# Walking through an antibody interface with a VRR-NUC protein

The target is a VRR-NUC domain-containing protein from Candidatus Fonsibacter lacus, and the sequence used here may cover just one domain of it.

Target sequence: MRYAKRRDNNHAEIVAALRKTGFEVIDFASAGHDIPDLLAIKPLRDGVAWAVWVEVKAKGGRLSDGQKRFQAIFQPRGEWYEARDAEEAVATLQAMYLKALHTEECV

The site is mostly helical. One stretch runs from E13 to T21 and another from A86 to H102, with the strand residue Y81 and the loop residues K57, R84 and D85 alongside. It mixes small side chains such as A17, A91 and T92 with acids such as D85, E87 and E88 and bases such as K20 and K99.

The binder is an antibody Fv, made of heavy and light variable domains.

Starting design: VH: QVQLVQSGAEVAKPGTSVKLSCKASGYTFTDYLMQWVKQRPGQGLEWIGTILPDEGLAGYAQKFQGKATLTADKSSKTVYMHLSSLASEDSAVYYCARRRIRGPDKRSYWGQGTSVTVSS VL: DIVMTQSHLSMSTSLGDPVSITCKASQDIVNLLAWYQQKPGQSPRRLIYSASNRDIGVPDRFTGSGAGTDFTFTISSVQAEDLAVYYCQQDLDLPLTFGGGTKLEIK

The two are predicted to dock like this:
Amino acid sequence: MRYAKRRDNNHAEIVAALRKTGFEVIDFASAGHDIPDLLAIKPLRDGVAWAVWVEVKAKGGRLSDGQKRFQAIFQPRGEWYEARDAEEAVATLQAMYLKALHTEECV
Amino acid sequence: QVQLVQSGAEVAKPGTSVKLSCKASGYTFTDYLMQWVKQRPGQGLEWIGTILPDEGLAGYAQKFQGKATLTADKSSKTVYMHLSSLASEDSAVYYCARRRIRGPDKRSYWGQGTSVTVSS
Amino acid sequence: DIVMTQSHLSMSTSLGDPVSITCKASQDIVNLLAWYQQKPGQSPRRLIYSASNRDIGVPDRFTGSGAGTDFTFTISSVQAEDLAVYYCQQDLDLPLTFGGGTKLEIK
């Protein structure tokens, strides 16, 4: 069984896919235990960017108490997402970005 | 028991419009995107657009910009596609299909298709 | 727009033989590719997602492989019910384009 290879592939695949759709991705996976693994950034308009925290989890992985506290702050703002594969991550972040674009135009 | 049930066949005259529906059940409607696909007789699949039902925001392939308009009604869990200025090339079967954006259910679900026939 | 090319419009094979269908993307789509089966008179059915993952209930004889721009869908032992048109679709970026389809004919 090659769990480590699959988890490495999921993380790398998520980062690669997000970058291919125009996100700037900062990888924090080795920086700290309770901060999310990734910060994904994409422009809304000149001088304004949208950023979302992305927690990368292997299949069956769960959030720690510290991660849940981080989630509680940012998820209600539409600035947090838990990703388990690249297809889900791209689809979800595209949807969240479209929502951010619409909200920005109304403000 | 996820289901996507599409409205019945349409026969329309050129220059008119039609509104197709896709009613969703068995899942949290706002947790998934809905996409629409066109298939002319004997032809391949052609992606039309997608809608985020939570906010009603839609994106379209360039070919369908101005032709198709997607809307959603959260209370009835129904997505609609309006096709304007109907012409013979709009005669096709139109499918709705769920696209996952979050959650554990990765399964693909398609409606049964709605046939649109444009004839004079 | 990402162009998806299936180089063969049709393929003929015998029952029990393997068959492989190819799909090429006009740009790197990581592994965000799905394979669909459409039998005559029916809605499309997704068989494979993220290049190599079978959907639940899809028989083991259906496999997918590839990454980047070059993808392969294989039926290891063709059965009579496999008569269909097979489409690839990229899931990376809007519009979510399909390949032109490959019709599998069984002799």

Numbering is sequential along each chain and follows no antibody scheme. Binder residues are marked heavy or light, and the rest belong to the target. Each round is compared with the reference, meaning the best design up to that point. All structures and binding outcomes here are computed predictions, and none comes from an experiment.

## Round 1: light 92

The first replacement is L to M at position 92 of the light chain, in CDR-L3. The leucine rests against target A17, K20 and T21, and its backbone hydrogen-bonds to Q94.

The variant is a poorer predicted binder and is dropped. Its placement is too uncertain for contacts to be read. Methionine is also hydrophobic, but it is longer and more flexible, so leucine's branched shape may fit this helix better.

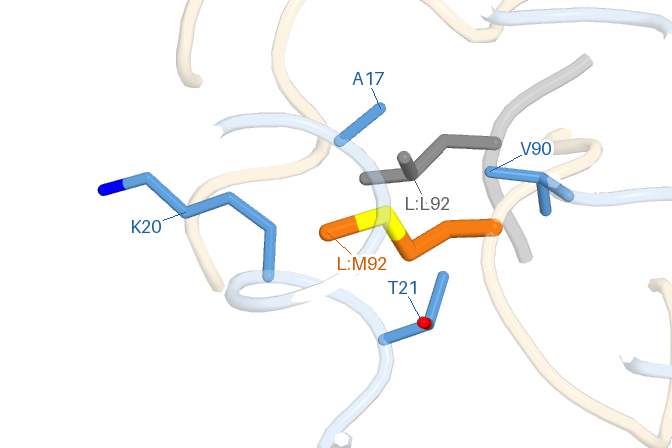
Light L to M at position 92 beside target A17, K20, T21 and V90, with the old side chain gray, the new one orange and the target's residues blue. These views use one predicted model apiece and draw its polar contacts as dashes; the text goes by what most predictions agree on, which may be fewer bonds.

## Round 2: light 91

Next door, the replacement is D to V at position 91 of the light chain. The aspartate lies close to target E87, another negative charge.

This gives a better predicted binder, which becomes the reference. Valine settles against E87, and removing the repulsion is the likely benefit. The gain comes even though the light R46 salt bridge to E87 and the light L92 backbone bond to Q94 are lost.

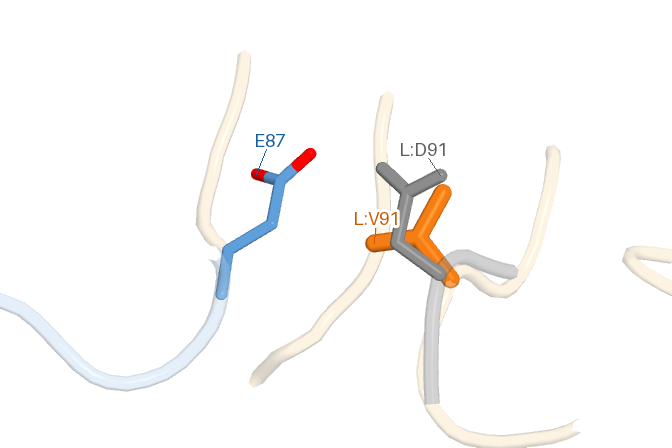
Light D to V at position 91, with target E87.

## Round 3: heavy 102

In CDR-H3, the replacement is R to Y at position 102 of the heavy chain. The arginine only grazes target Y81, E88 and T92.

The design is about as good a predicted binder as the reference, which stays. Tyrosine lies against T92, but that contact brings no evident gain.

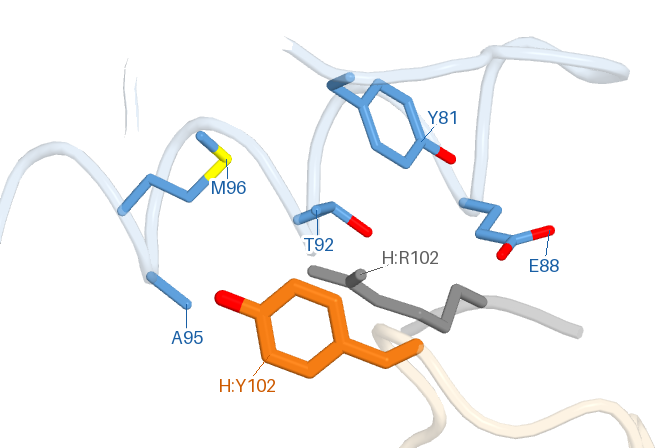
Heavy R to Y at position 102, with target Y81, E88, T92, A95 and M96.

## Round 4: heavy 102

The same loosely engaged arginine, near target Y81, E88 and T92, undergoes another replacement: R to K at position 102 of the heavy chain.

Predicted binding is essentially unchanged, and arginine remains. Lysine keeps the charge and only brushes E88 and T92. In this version of the loop, the position seems to contribute little.

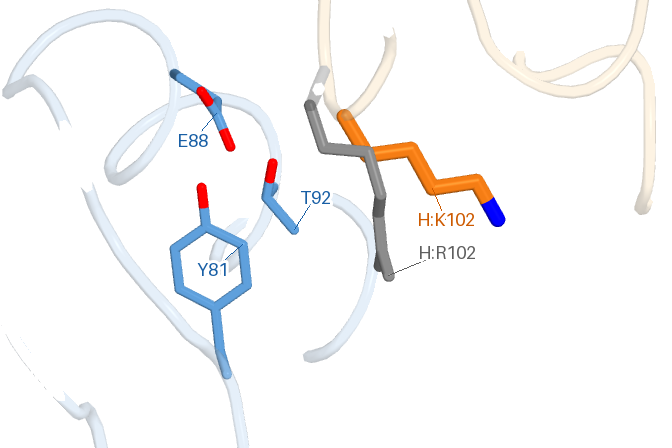
Heavy R to K at position 102, with target Y81, E88 and T92.

## Round 5: heavy 55

In CDR-H2, the replacement is E to Y at position 55 of the heavy chain. The glutamate lies along target K99.

A much poorer predicted binder results and is discarded. The model cannot place it reliably. Losing a negative charge beside a lysine, adding a bulky ring, or both could be responsible.

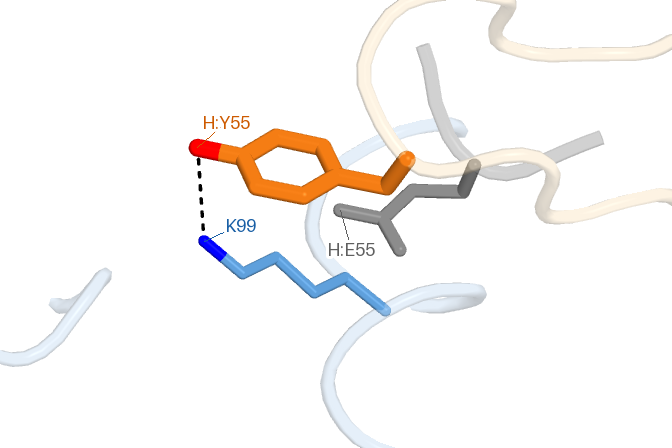
Heavy E to Y at position 55, with target K99.

## Round 6: light 30

This round makes V to H at position 30 of the light chain, in CDR-L1. The valine sits against target A16 and A17.

Histidine makes a poorer predicted binder, so valine stays. The ring meets K20 instead of the alanines, while light L92 leaves A17 and heavy L52 leaves K99. Contacts gained elsewhere, including hydrogen bonds to Q94, do not compensate. The flat alanine surface probably suits a small nonpolar partner.

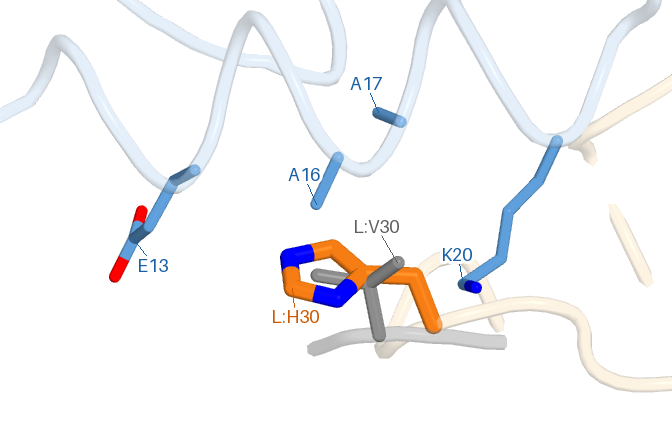
Light V to H at position 30, with target E13, A16, A17 and K20.

## Round 7: heavy 102, 103 and 104

The heavy chain takes R to Y at position 102, G to T at position 103 and P to D at position 104. The arginine skims target Y81, E88 and T92, the glycine skims E88, and the proline has no lasting contact.

Together they make a better predicted binder, and all three enter the reference. Heavy Y102 now lies against Y81, T92 and M96, with backbone hydrogen bonds to E88 and T92. Heavy T103 bonds to E88 through its backbone, and heavy D104 forms a salt bridge with R84. Heavy R100 shifts a salt bridge from E88 to E87, and heavy I101 loses its backbone bond to T92.

Tyrosine alone was neutral in round 3. Replacing the flexible glycine and rigid proline may reshape the loop so that the ring seats fully, though the new salt bridge could also explain the gain.

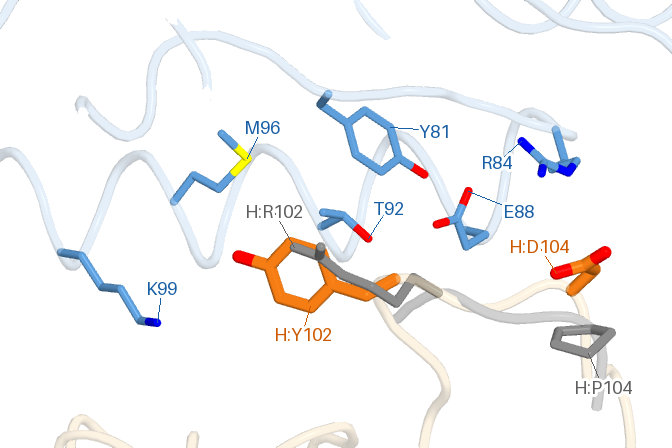
Heavy R to Y at position 102 and P to D at position 104, with target Y81, R84, E88, T92, M96 and K99.

## Round 8: heavy 101

The replacement is I to L at position 101 of the heavy chain. The isoleucine covers target A91 and T92.

The result is a poorer predicted binder and is not kept. Leucine reaches the same residues, but its neighbours suffer: heavy R99 leaves A91, heavy R100 loses its bridge to E87, and heavy Y102 loses its backbone bond to E88. Isoleucine branches closer to the backbone, which may help hold the loop in shape.

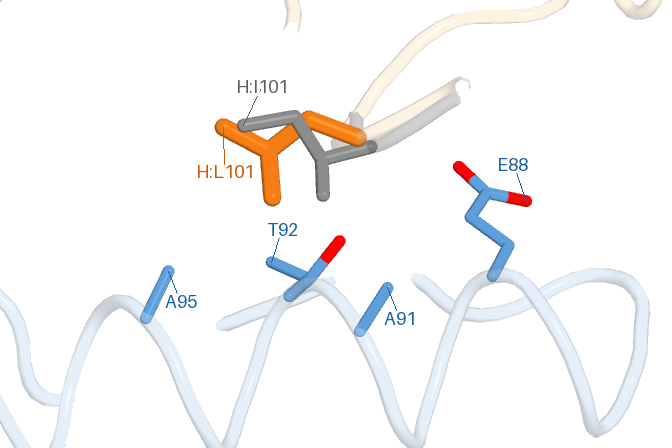
Heavy I to L at position 101, with target E88, A91, T92 and A95.

## Round 9: heavy 106

Further along CDR-H3 comes K to P at position 106 of the heavy chain. The lysine forms a salt bridge with target D85.

The variant is neither a better nor a poorer predicted binder, and the reference stands. Proline makes no steady contact, while light V30 gains E13 and light S50 hydrogen-bonds to E87. Either the bridge is worth little or these additions offset its loss.

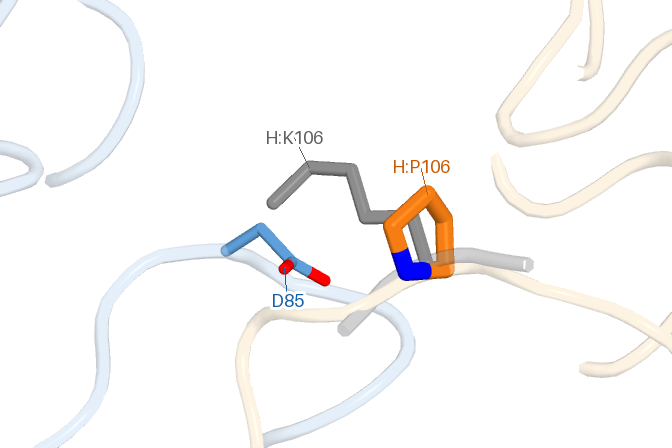
Heavy K to P at position 106, with target D85.

## Round 10: heavy 54 and light 31

The replacements are D to S at position 54 of the heavy chain and N to T at position 31 of the light chain. The aspartate bridges to target K99, and the asparagine hydrogen-bonds to E13.

The pair yields a better predicted binder and is carried forward. Light T31 keeps the hydrogen bond and also nestles against E13. Heavy S54 has no steady contact, but heavy E55 takes up a salt bridge with K99. Heavy D104 now bridges to K57, light D93 meets T21, and heavy T103 loses its bond to E88. One acid may be enough for K99, and threonine may fit more snugly, but neither replacement can be credited alone.

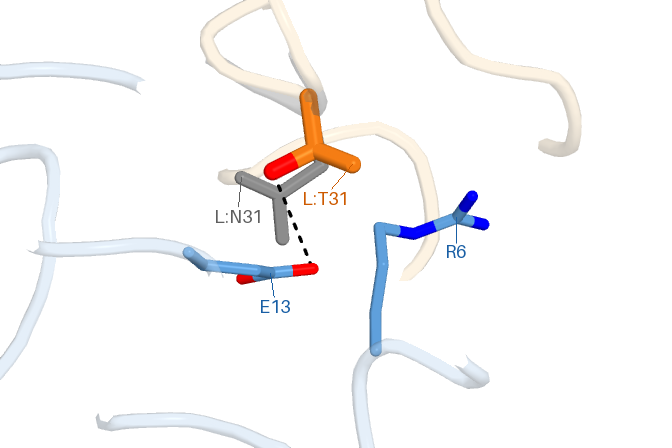
Light N to T at position 31, with target R6 and E13.

## Round 11: heavy 57 and light 32

Here L to R at position 57 of the heavy chain accompanies L to A at position 32 of the light chain. The heavy leucine touches target L98, K99 and H102, and the light one spans A17, A86, E87 and V90.

This is a far poorer predicted binder, with no dependable placement, and both leucines stay. Arginine would bring positive charge toward K99, while alanine would leave a gap between the helices. Either could account for the loss.

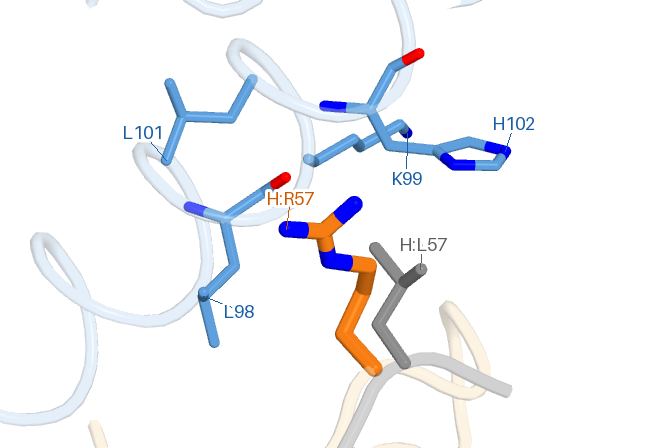
Heavy L to R at position 57, with the variant laid onto the earlier design's pose beside target L98, K99, L101 and H102.

## Round 12: heavy 101 and 102

The heavy chain receives I to L at position 101 and Y to R at position 102. The isoleucine covers target A91 and T92. The tyrosine contacts Y81, T92 and M96 and makes backbone bonds to E88 and T92.

The combination is a much poorer predicted binder and is set aside. Leucine keeps its partners and adds a backbone bond to T92, but arginine only grazes E88. More distant contacts with A95, K57 and T21 also go. Leucine alone cost less in round 8, on an earlier reference, which suggests that the tyrosine matters in the altered loop.

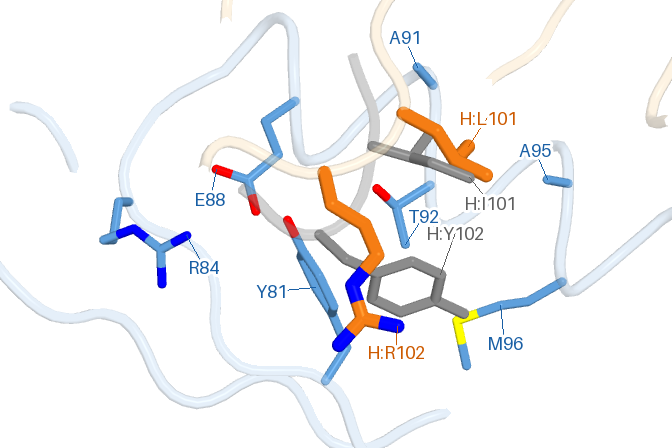
Heavy I to L at position 101 and Y to R at position 102, with target Y81, R84, E88, A91, T92, A95 and M96.

## Round 13: heavy 100 and light 28

This round combines R to H at position 100 of the heavy chain with D to K at position 28 of the light chain. The arginine bridges to target D85 and E87 and lies against E88, while the aspartate pairs with K20.

The design is a far poorer predicted binder, cannot be positioned with confidence, and is dropped. Histidine is shorter than arginine and mostly neutral, and lysine would face a like charge at K20. Both plausibly spoil the charge pairing, in unknown shares.

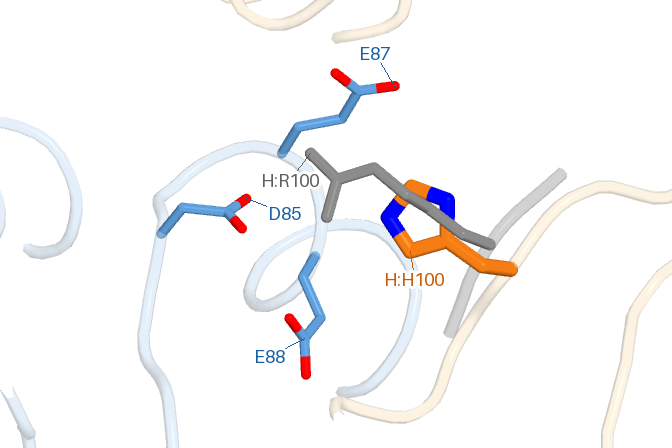
Heavy R to H at position 100, with target D85, E87 and E88.

## Round 14: light 31 and 92

The light chain takes T to N at position 31 and L to Q at position 92. The threonine touches and hydrogen-bonds to target E13, and the leucine rests against A17, K20 and T21.

Out comes a much poorer predicted binder, leaving the reference as it is. Asparagine keeps only the hydrogen bond to E13. Glutamine touches K20 and hydrogen-bonds to T21 and the backbone of A17, while light D93 leaves T21. Burying a polar group means stripping away its water, so new hydrogen bonds need not repay lost hydrophobic contact. That reading agrees with leucine's advantage in round 1, though glutamine is not isolated here.

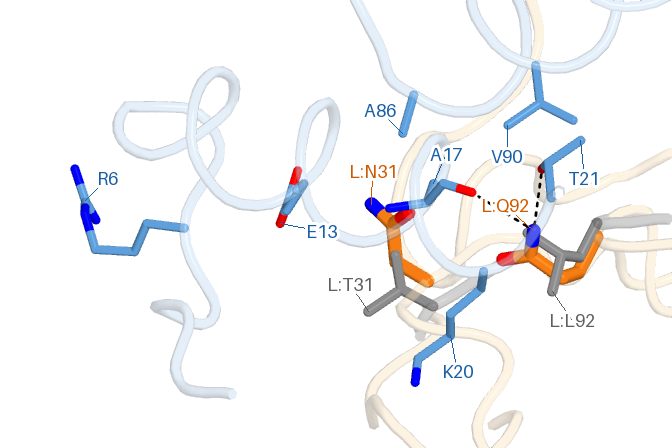
Light T to N at position 31 and L to Q at position 92, with target R6, E13, A17, K20, T21, A86 and V90.

## Round 15: heavy 104 and light 32

The replacements are D to E at position 104 of the heavy chain and L to I at position 32 of the light chain. The aspartate bridges to target K57, and the leucine spans A17, A86, E87 and V90.

Although both are conservative, the variant is a far poorer predicted binder and is not adopted. Glutamate pairs with R84 instead, and isoleucine retains only A86 and E87. Heavy Y102 loses M96, while heavy R100 gains a bridge to E88. Reduced nonpolar contact is a plausible cause, but the two effects cannot be separated.

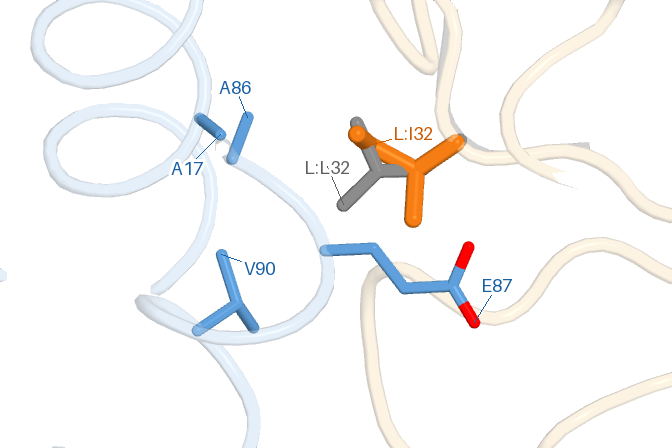
Light L to I at position 32, with target A17, A86, E87 and V90.

## Round 16: heavy 101 and light 91

Now I to W at position 101 of the heavy chain joins V to Y at position 91 of the light chain. The isoleucine covers target A91 and T92, and the valine touches E87.

The aromatic pair makes a much poorer predicted binder and is discarded. No trustworthy arrangement of the complex emerges. One or both rings may be too large for spaces that compact side chains already fill.

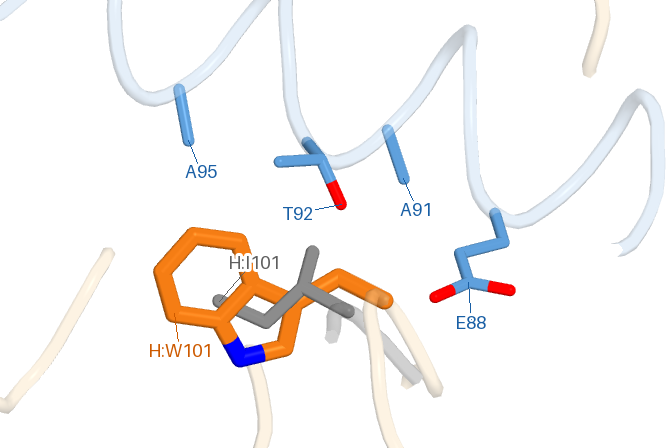
Heavy I to W at position 101, with target E88, A91, T92 and A95.

## Round 17: heavy 99

The replacement is R to Y at position 99 of the heavy chain, in CDR-H3. The arginine lies against target A91.

With tyrosine, the design is a far poorer predicted binder, so arginine stays. The ring touches A91 and E87 and hydrogen-bonds to E87, and heavy R100 and light S50 also gain polar contacts. However, heavy Y102 loses Y81 and its backbone bond to E88, and heavy L52 leaves A95. The ring may displace its neighbours, and losing positive charge near an acidic patch may add to the cost.

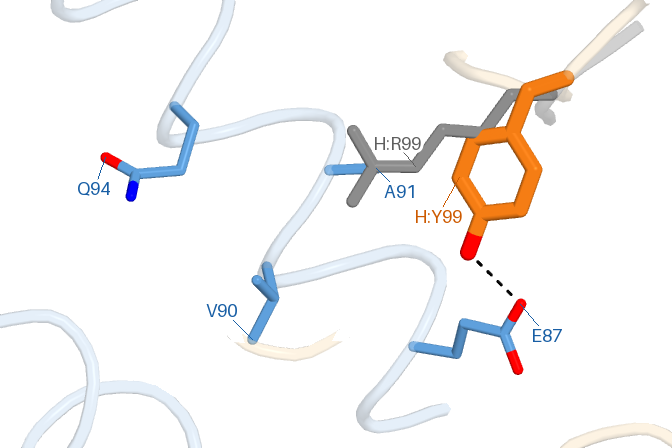
Heavy R to Y at position 99, with target E87, V90, A91 and Q94.

## Round 18: light 31

In CDR-L1, the replacement is T to K at position 31 of the light chain. The threonine sits against target E13 and hydrogen-bonds to it.

The variant is a comparable predicted binder, and threonine is retained. Despite its opposite charge, lysine makes only slight contact with E13. Close contact here therefore seems dispensable.

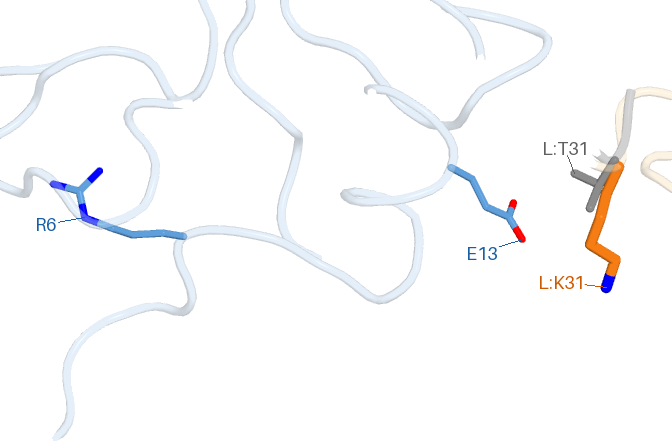
Light T to K at position 31, with target R6 and E13.

## The resulting design

The best design overall is the reference set in round 10. It carries heavy S54, Y102, T103 and D104 and light T31 and V91. It is a far better predicted binder than the starting design, and its modelled interface is moderately confident.

Final design: VH: QVQLVQSGAEVAKPGTSVKLSCKASGYTFTDYLMQWVKQRPGQGLEWIGTILPSEGLAGYAQKFQGKATLTADKSSKTVYMHLSSLASEDSAVYYCARRRIYTDDKRSYWGQGTSVTVSS VL: DIVMTQSHLSMSTSLGDPVSITCKASQDIVTLLAWYQQKPGQSPRRLIYSASNRDIGVPDRFTGSGAGTDFTFTISSVQAEDLAVYYCQQVLDLPLTFGGGTKLEIK

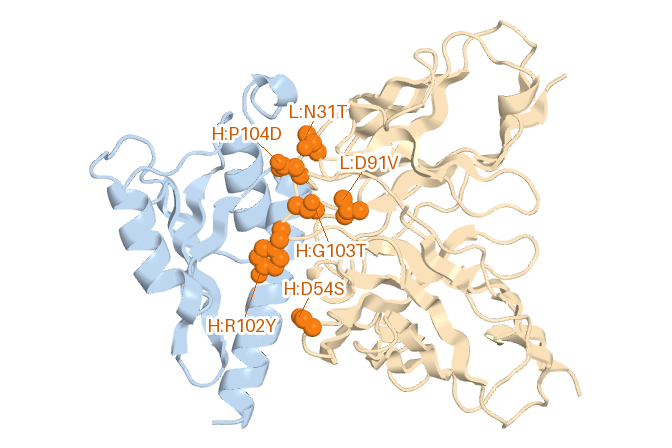
The whole final complex, with the target pale blue, the binder pale orange and the side chains that differ from the start as orange spheres.

## What this target wants from a binder

The predictions favor nonpolar side chains of the right shape against the helices. Light V30 covers target A16 and A17, light L92 covers A17, K20 and T21, and heavy I101 covers A91 and T92. Even close substitutes for the last two fare worse. Leucines also appear suited to light 32, between the helices, and heavy 57, beside L98, though both were changed only alongside other replacements.

In CDR-H3, the predictions favor arginine at heavy 99 and the combination of heavy Y102, T103 and D104, which sets a ring against target Y81, T92 and M96 and an acid near K57 or R84. Elsewhere the preferred designs match charges: heavy R100 faces D85 and E87, heavy E55 faces K99, and light D28 faces K20. Light 91 does better with a small neutral side chain than with an acid beside E87. Heavy 106 and light 31 show some tolerance.

The predictions argue against like charges facing each other, bulky rings in place of compact side chains, and trading nonpolar contact for hydrogen bonds. A new contact is best judged together with what the neighbouring residues give up.